Interviewer: The target is an HTH HARE-type domain-containing protein from Bacillota: MTQCEAIIEALQALGGEATIKEVDEWLDRNYPNRWKGSGTSLADMVPLERGGNISSSVPQHFRVLERVGPGRYKLTYEL

The starting minibinder is: MEEKREALRKYSRYFPKENREILESYIESGSKLSAELELLESGKRYNMQFYDENGNYLFFAIIPTDDAFEFAKLMGIPIRIRIQ

The predicted pose of the binder on its target:
Amino acid sequence: MTQCEAIIEALQALGGEATIKEVDEWLDRNYPNRWKGSGTSLADMVPLERGGNISSSVPQHFRVLERVGPGRYKLTYEL
Amino acid sequence: MEEKREALRKYSRYFPKENREILESYIESGSKLSAELELLESGKRYNMQFYDENGNYLFFAIIPTDDAFEFAKLMGIPIRIRIQ
């Protein structure tokens, strides 16, 4: 499994929106010692049309986040 | 038919809008889908991977284990659990 899958799982568990710190704490509890930090991946999981990093290798189908403030991201899933 | 639309609304939070639109089109057309479930290492959620009737991959959803089974049941989507 990939870090991007785990980040989606973390955000779902945290209510759909969280800071980098909150995501990292959740990942450390649930996937101890798997990844160093989530900040770069969270930023890269933003779609290009919403300001995402064009040079990232994160696949388009993982670009499902919106940045809603400094170090704060949410799933873009509408109800 | 309305059961499937209601199931999609109930579990819509697991699907980006584009993927919900694809699922709606399959409901309307009556076209068949299948899914494979791969358990995440936490043991709490599946990566649920959707395929068309020709075996072409469509998209995925990260979804809690019980919700994956209920969604598949209500939608009439046959599932296969991938081991490893």
């Amino acid at each position: 499994m990939t870090q991007c899958e785990a980040i989606i799982e973390a955000l779902q568990a945290l209510g759909g929106e969280a800071t980098i710190k909150e995501v990292d704490e959740w990942l450390d509890r649930n996937y101890p010692n798997r990844w160093k930090g989530s900040g770069t991946s969270l930023a890269d999981m933003v779609p290009l049309e919403r300001g995402g990093n064009i040079s990232s290798s994160v696949p388009q189908h993982f670009r499902v986040l919106e940045r809603v403030g400094p170090g704060r991201y949410k799933l873009t899933y509408e109800l | 038919m309305e059961e499937k639309r209601e199931a999609l609304r109930k579990y819509s939070r697991y699907f980006p809008k584009e993927n919900r639109e694809i699922l709606e089109s399959y409901i309307e057309s009556g076209s068949k889908l299948s899914a494979e479930l791969e358990l995440l290492e936490s043991g709490k959620r599946y990566n649920m991977q959707f395929y068309d009737e020709n075996g072409n991959y469509l998209f995925f959803a990260i979804i809690p284990t019980d919700d994956a089974f209920e969604f598949a049941k209500l939608m009439g989507i046959p599932i296969r659990i991938r081991i490893q």

Designer: All structures and binding effects here are a prediction model's presumably reasonable guesses, not measurements.

Interviewer: What does F60T do to the binder?

Designer: Phe60, on the binder's third strand, rests against target Ile8, His61 and Phe62. The variant scores far below the starting design. No reliable binding pose emerges, probably because threonine is too short to cover this largely nonpolar patch.

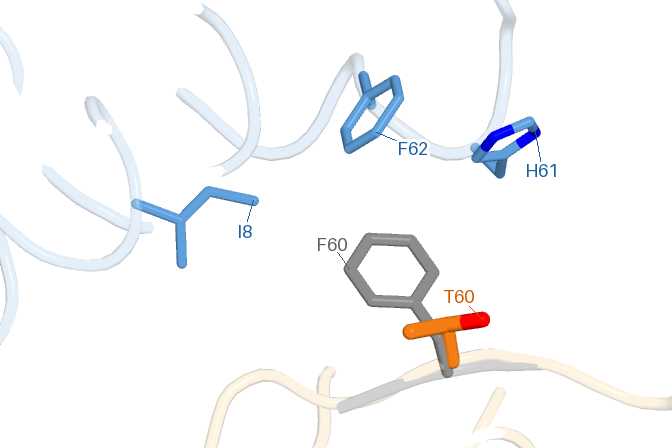
F60T overlaid on the earlier pose, with the old side chain gray, the new one orange, and target Ile8, His61 and Phe62 blue. Dashes in these pictures mark polar contacts in a single prediction; only those that persist from model to model count as bonds in the text.

Interviewer: And N47E/F60P/I79T?

Designer: Besides Phe60, this replaces binder Asn47, which hydrogen-bonds to target Glu5, and binder Ile79, which has no steady target contact. It also scores far below the start, with no convincing complex. Glutamate may repel Glu5 and proline may distort the strand, but their effects can't be separated.

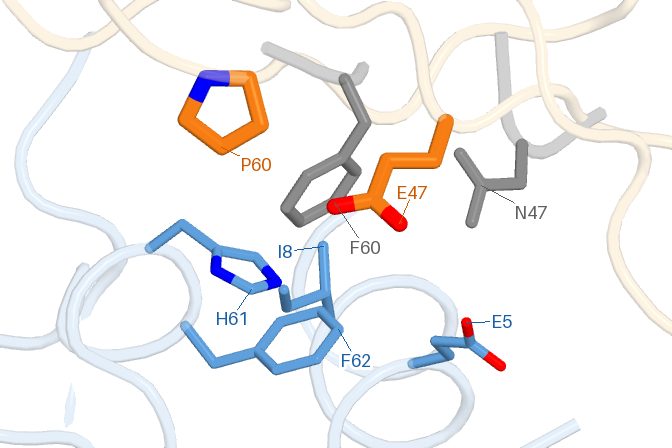
F60P and N47E beside target Glu5, Ile8, His61 and Phe62.

Interviewer: What about I62K?

Designer: Binder Ile62, also on the third strand, touches target Glu5, Ile8, Glu9 and Gln12, and makes a backbone hydrogen bond to Gln12. Lysine scores far below the start, and its placement is uncertain. Despite the nearby glutamates, this spot seems to need compact, nonpolar packing.

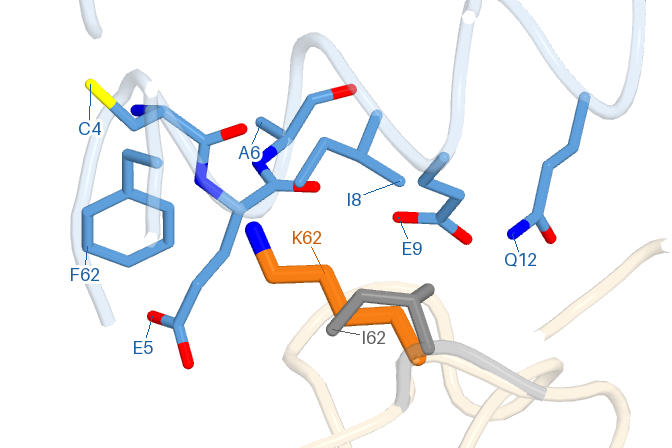
I62K overlaid on the earlier pose, near target Glu5, Ile8, Glu9 and Gln12.

Interviewer: How does P16R fare?

Designer: Pro16, in a binder loop, leans on target Tyr77. This variant scores above the start and becomes the current lead. Arg16 keeps Tyr77 and adds target Val64, while binder Leu40 gains contact with target Glu5. The longer side chain plausibly helps by covering more surface.

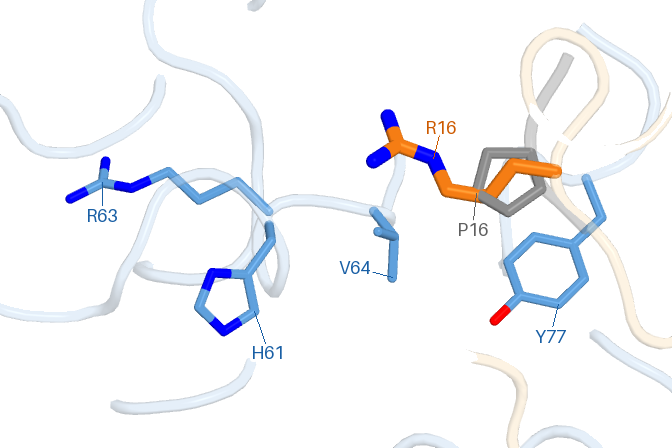
P16R with target His61, Arg63, Val64 and Tyr77.

Interviewer: What happens with Y14T/I62Y?

Designer: Binder Tyr14, on the first helix, touches target Gln12, and binder Ile62 lies against that same target helix. The pair scores far below the current lead, without a dependable pose. Tyrosine may be too bulky at 62, though losing the ring at 14 could contribute.

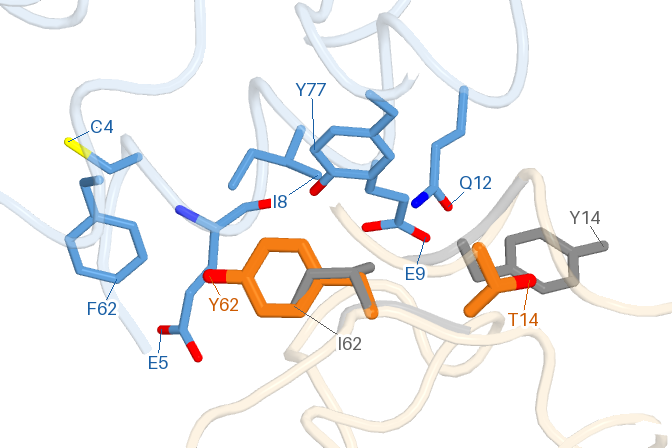
I62Y and Y14T overlaid on the earlier pose, near target Glu5, Ile8, Glu9 and Gln12.

Interviewer: And F60Y?

Designer: It adds a hydroxyl to the ring covering target Ile8, His61 and Phe62. The variant scores far below the current lead. The binder can't be placed reliably, and the contacts don't explain why so small a change costs so much in this sequence.

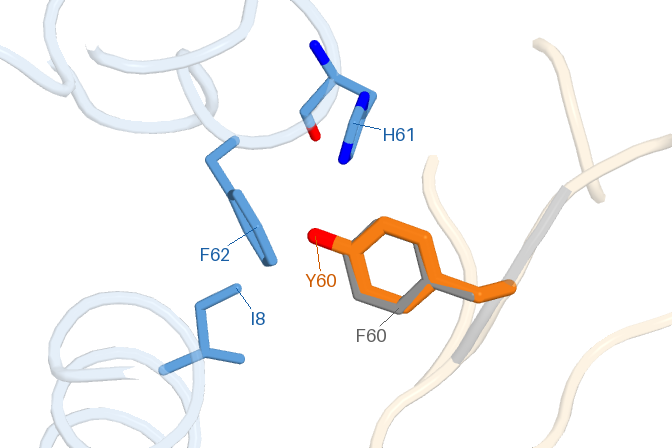
F60Y overlaid on the earlier pose, against target Ile8, His61 and Phe62.

Interviewer: What comes of R20L/K44R?

Designer: Arg20, on the binder's second helix, hydrogen-bonds to the backbone of target Tyr77, and Lys44, in a binder loop, to target Asn30. This one scores below the current lead. Arg44 keeps its bond, but Leu20 has no steady contact, and binder Arg45 loses its salt bridge to target Glu9. Leucine's side chain cannot hydrogen-bond, which may explain part of the drop.

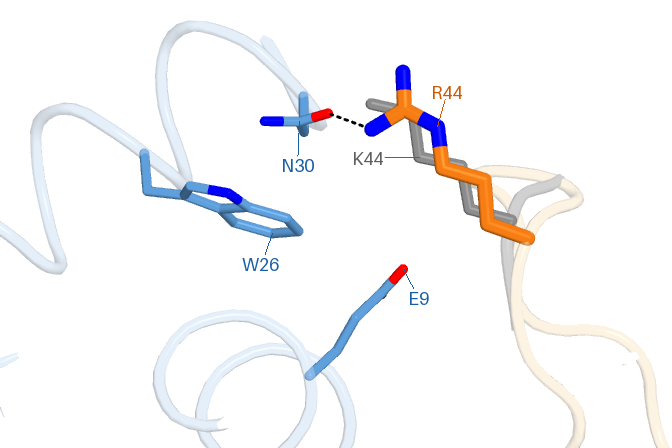
K44R with target Glu9, Trp26 and Asn30.

Interviewer: How about E41L/R45S?

Designer: Binder Glu41, in a loop, touches target Met1 and Tyr31 and forms a salt bridge with Arg34. Binder Arg45, on the second strand, pairs with target Glu9 and hydrogen-bonds to Gln12. The variant scores above the current lead, so both substitutions carry forward.

Leu41 still touches Met1 and Tyr31, and Ser45 hydrogen-bonds to Glu9. Both salt bridges go, as do binder Ser42's backbone bond to Tyr31 and binder Ile62's packing against Gln12. A small polar residue may fit better beside Glu9, but the contacts don't clearly explain the gain.

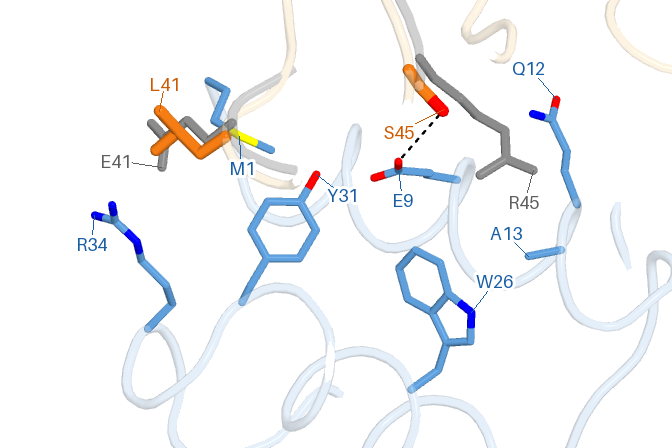
E41L and R45S with target Met1, Glu9, Gln12, Tyr31 and Arg34.

Interviewer: What does Y14F do?

Designer: It removes the hydroxyl from binder Tyr14, which lies against target Gln12. The variant scores level with the current lead and isn't kept. Phe14 makes the same contact, suggesting the hydroxyl adds little.

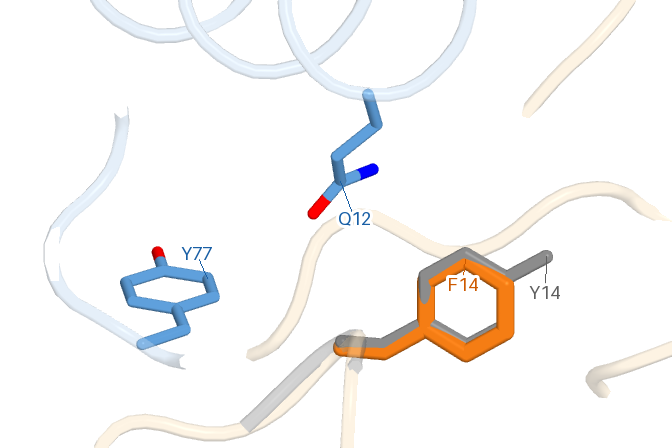
Y14F with target Gln12 and Tyr77.

Interviewer: And R16G/S25E/L40D?

Designer: Binder Arg16 touches target Val64 and Tyr77, binder Ser25 has no steady contact from the second helix, and binder Leu40, in a loop, meets target Met1 and Glu9. Together the substitutions score far below the current lead, leaving no credible pose. Glycine gives up side-chain packing and aspartate puts negative charge near Glu9, so either could be responsible.

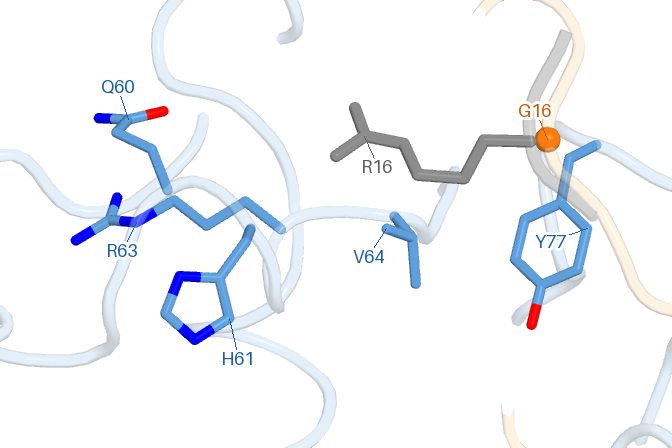
R16G overlaid on the earlier pose, near target Val64 and Tyr77.

Interviewer: What about L40Y/K44I/I62R?

Designer: Binder Leu40 contacts target Met1 and Glu9, binder Lys44 bonds to target Asn30, and binder Ile62 sits on target Glu5, Ile8 and Glu9. The result is far below the current lead, with no settled arrangement. I suspect the long, charged residue at 62, given I62K, but it isn't isolated here.

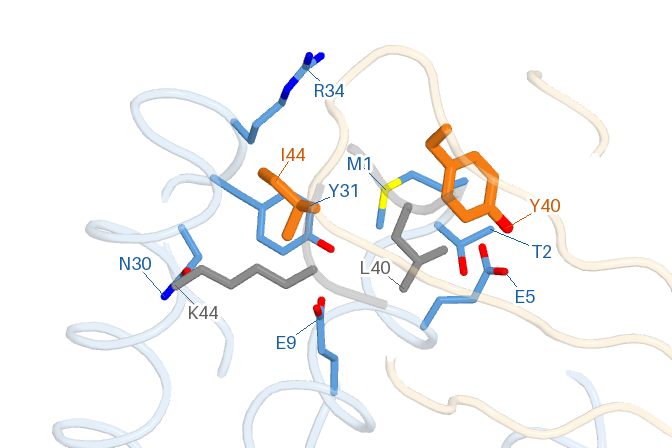
L40Y and K44I overlaid on the earlier pose, near target Met1, Glu9 and Asn30.

Interviewer: How does R16S/L41W/K44T turn out?

Designer: Binder Arg16 covers target Val64 and Tyr77, binder Leu41 meets target Met1 and Tyr31, and binder Lys44 reaches target Asn30. This variant scores far below the current lead. Trp41 adds target Arg34, but Ser16 loses Val64, and Thr44 bonds to target Glu9 instead of Asn30. The shorter reach at 16 and 44 may outweigh anything tryptophan offers.

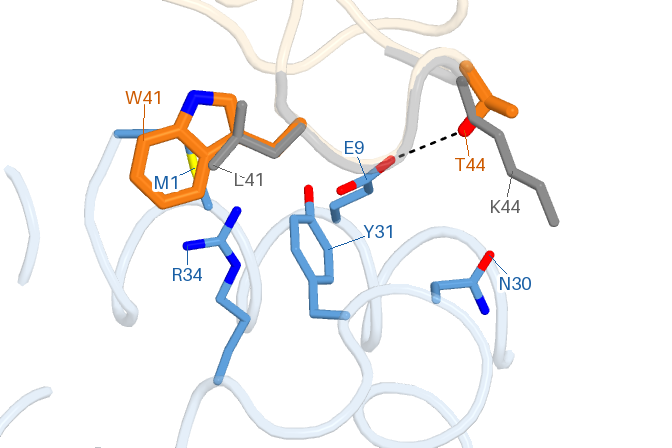
L41W and K44T with target Met1, Glu9, Asn30, Tyr31 and Arg34.

Interviewer: What does I62K do in the current lead?

Designer: Binder Ile62 still rests on target Glu5, Ile8 and Glu9, with its backbone bond to Gln12. Lysine again scores far below, with no trustworthy pose. Burying its charge against Ile8 is probably costly in either background.

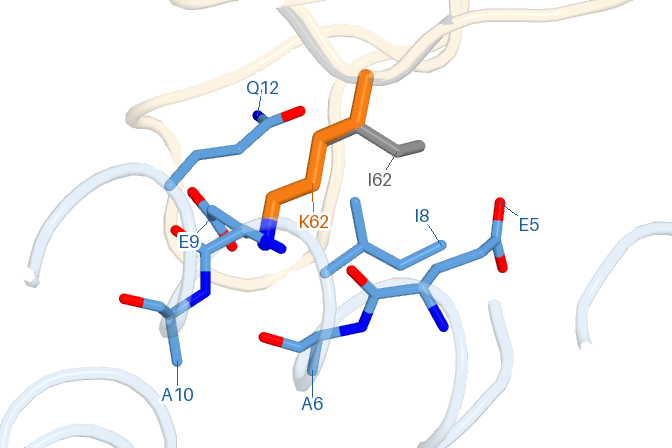
I62K overlaid on the earlier pose, beside target Glu5, Ile8, Glu9 and Gln12.

Interviewer: And L41E/F60Y/G76R?

Designer: Binder Leu41 touches target Met1 and Tyr31, binder Phe60 covers target Ile8, His61 and Phe62, and Gly76, in a binder loop, has no steady contact. The combination scores above the current lead and replaces it.

Glu41 restores the salt bridge to target Arg34. Tyr60 keeps the ring's packing and adds a hydrogen bond to the backbone of His61, while Arg76 makes no lasting contact. The added polar contacts plausibly help, but F60Y alone scores far below an earlier lead, so its effect seems to depend on the surrounding sequence. No single substitution can take the credit.

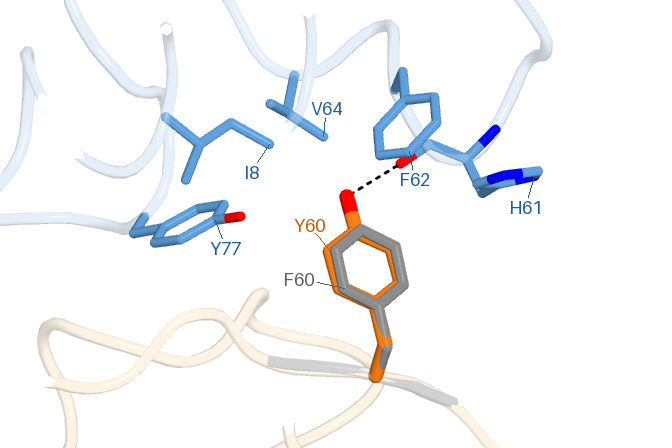
F60Y with target Ile8, His61, Phe62, Val64 and Tyr77.

Interviewer: What happens with R20M/S42A/S45K?

Designer: All the old binder residues make hydrogen bonds: Arg20 to target Tyr77's backbone, Ser42 to target Glu9 and Tyr31, and Ser45 to Glu9. The variant falls far below the current lead, and no reliable complex forms in the model. Methionine and alanine can't donate those bonds, and lysine may not reproduce serine's close fit.

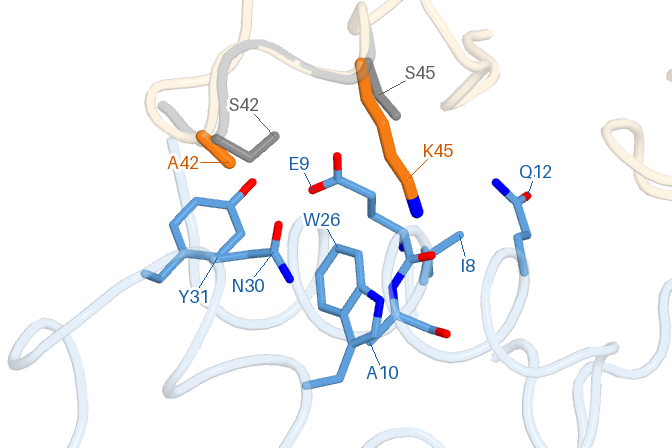
S42A and S45K overlaid on the earlier pose, near target Glu9 and Tyr31.

Interviewer: How about F15W/E41A/K44A?

Designer: Phe15, in a binder loop, only grazes target Tyr77. Binder Glu41 engages target Met1, Tyr31 and Arg34, and binder Lys44 bonds to target Asn30. This scores far below the current lead. Trp15 merely brushes target Tyr77 and Glu78, Ala41 retains only Tyr31, and Ala44 hardly reaches target Glu9. Binder Leu40 also loses Met1. Trimming the loop's side chains likely loosens its hold.

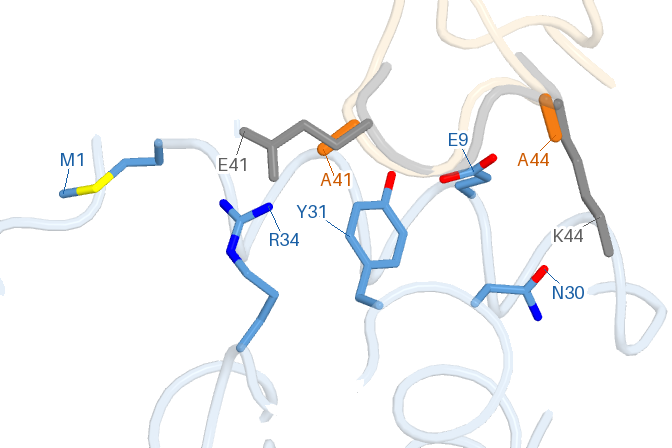
E41A and K44A with target Met1, Glu9, Asn30, Tyr31 and Arg34.

Interviewer: What does R16D do?

Designer: Binder Arg16 spans target Val64 and Tyr77. Aspartate scores below the current lead. It keeps Tyr77 but misses Val64, as proline and serine do, which suggests that reach matters, although the reversed charge could too.

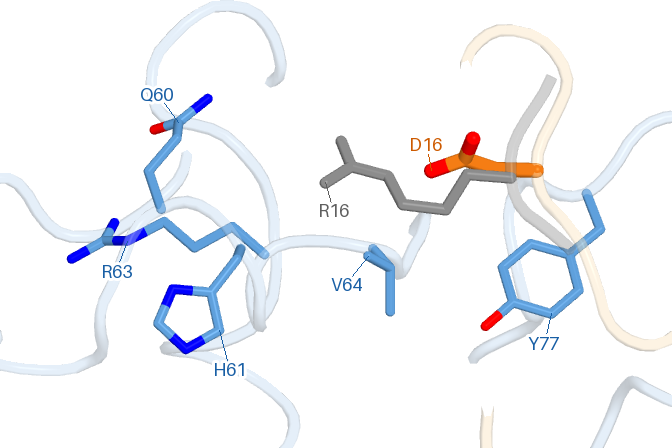
R16D with target Arg63, Val64 and Tyr77.

Interviewer: And Y60W/A61R?

Designer: Binder Tyr60 lies on target Ile8, His61 and Phe62 and bonds to His61's backbone, while binder Ala61 has no steady contact. The pair scores far below the current lead. Binder Arg61 gains a hydrogen bond to target Tyr77, but Trp60 loses Ile8 and the backbone bond. Elsewhere on the binder, Arg16 loses target Val64, Leu40 loses target Glu9, and Ser42 swaps its bond to target Tyr31 for a backbone one. The added bulk may shift the whole interface.

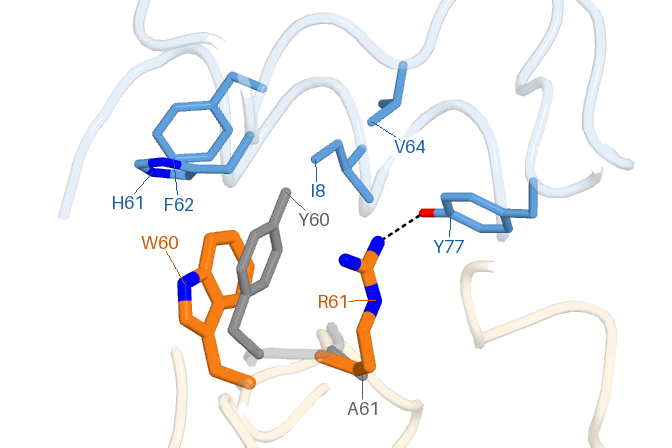
Y60W and A61R with target Ile8, His61, Phe62, Val64 and Tyr77.

Interviewer: Which design is best overall?

Designer: The one carrying P16R/R45S/F60Y/G76R, with binder position 41 back at its original glutamate. It scores far above the start, and its interface is confidently predicted.

Its sequence is: MEEKREALRKYSRYFRKENREILESYIESGSKLSAELELLESGKSYNMQFYDENGNYLFYAIIPTDDAFEFAKLMRIPIRIRIQ

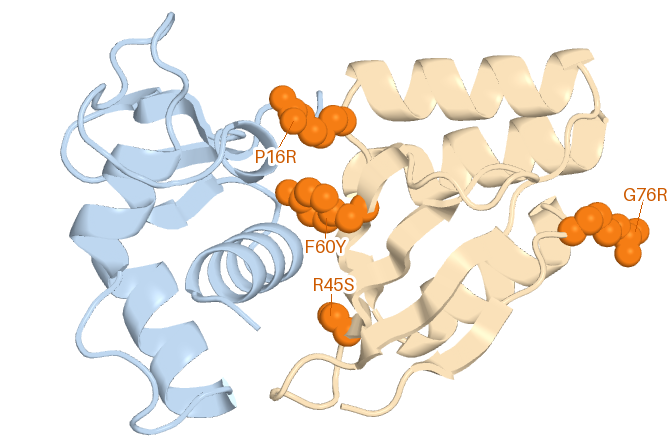
The whole final complex, with the target pale blue, the binder pale orange and side chains that differ from the start as orange spheres.

Interviewer: What does this target want from a binder?

Designer: The predictions favor close packing around target Ile8, supplied by isoleucine at binder position 62 and an aromatic ring at 60. That ring can be phenylalanine or, in a suitable background, tyrosine. They also favor a long side chain such as arginine at binder 16, reaching target Val64 and Tyr77, with binder Arg20 bonding to Tyr77's backbone. Tyrosine and phenylalanine serve about equally at binder 14.

Nearby, the favored binder sets Leu40 against target Met1 and matches polar partners: Glu41 with target Arg34, Ser42 and Ser45 with target Glu9, Lys44 with target Asn30, and Asn47 with target Glu5. These preferences, like that for Arg20, are less certain because they come from combined substitutions.

The predictions argue against lysine at binder 62, threonine at 60 and aspartate at 16. More tentatively, they discourage large residues at 62, extra bulk at 60 and 61 together, and stripping several polar contacts from the loop spanning 40 to 44.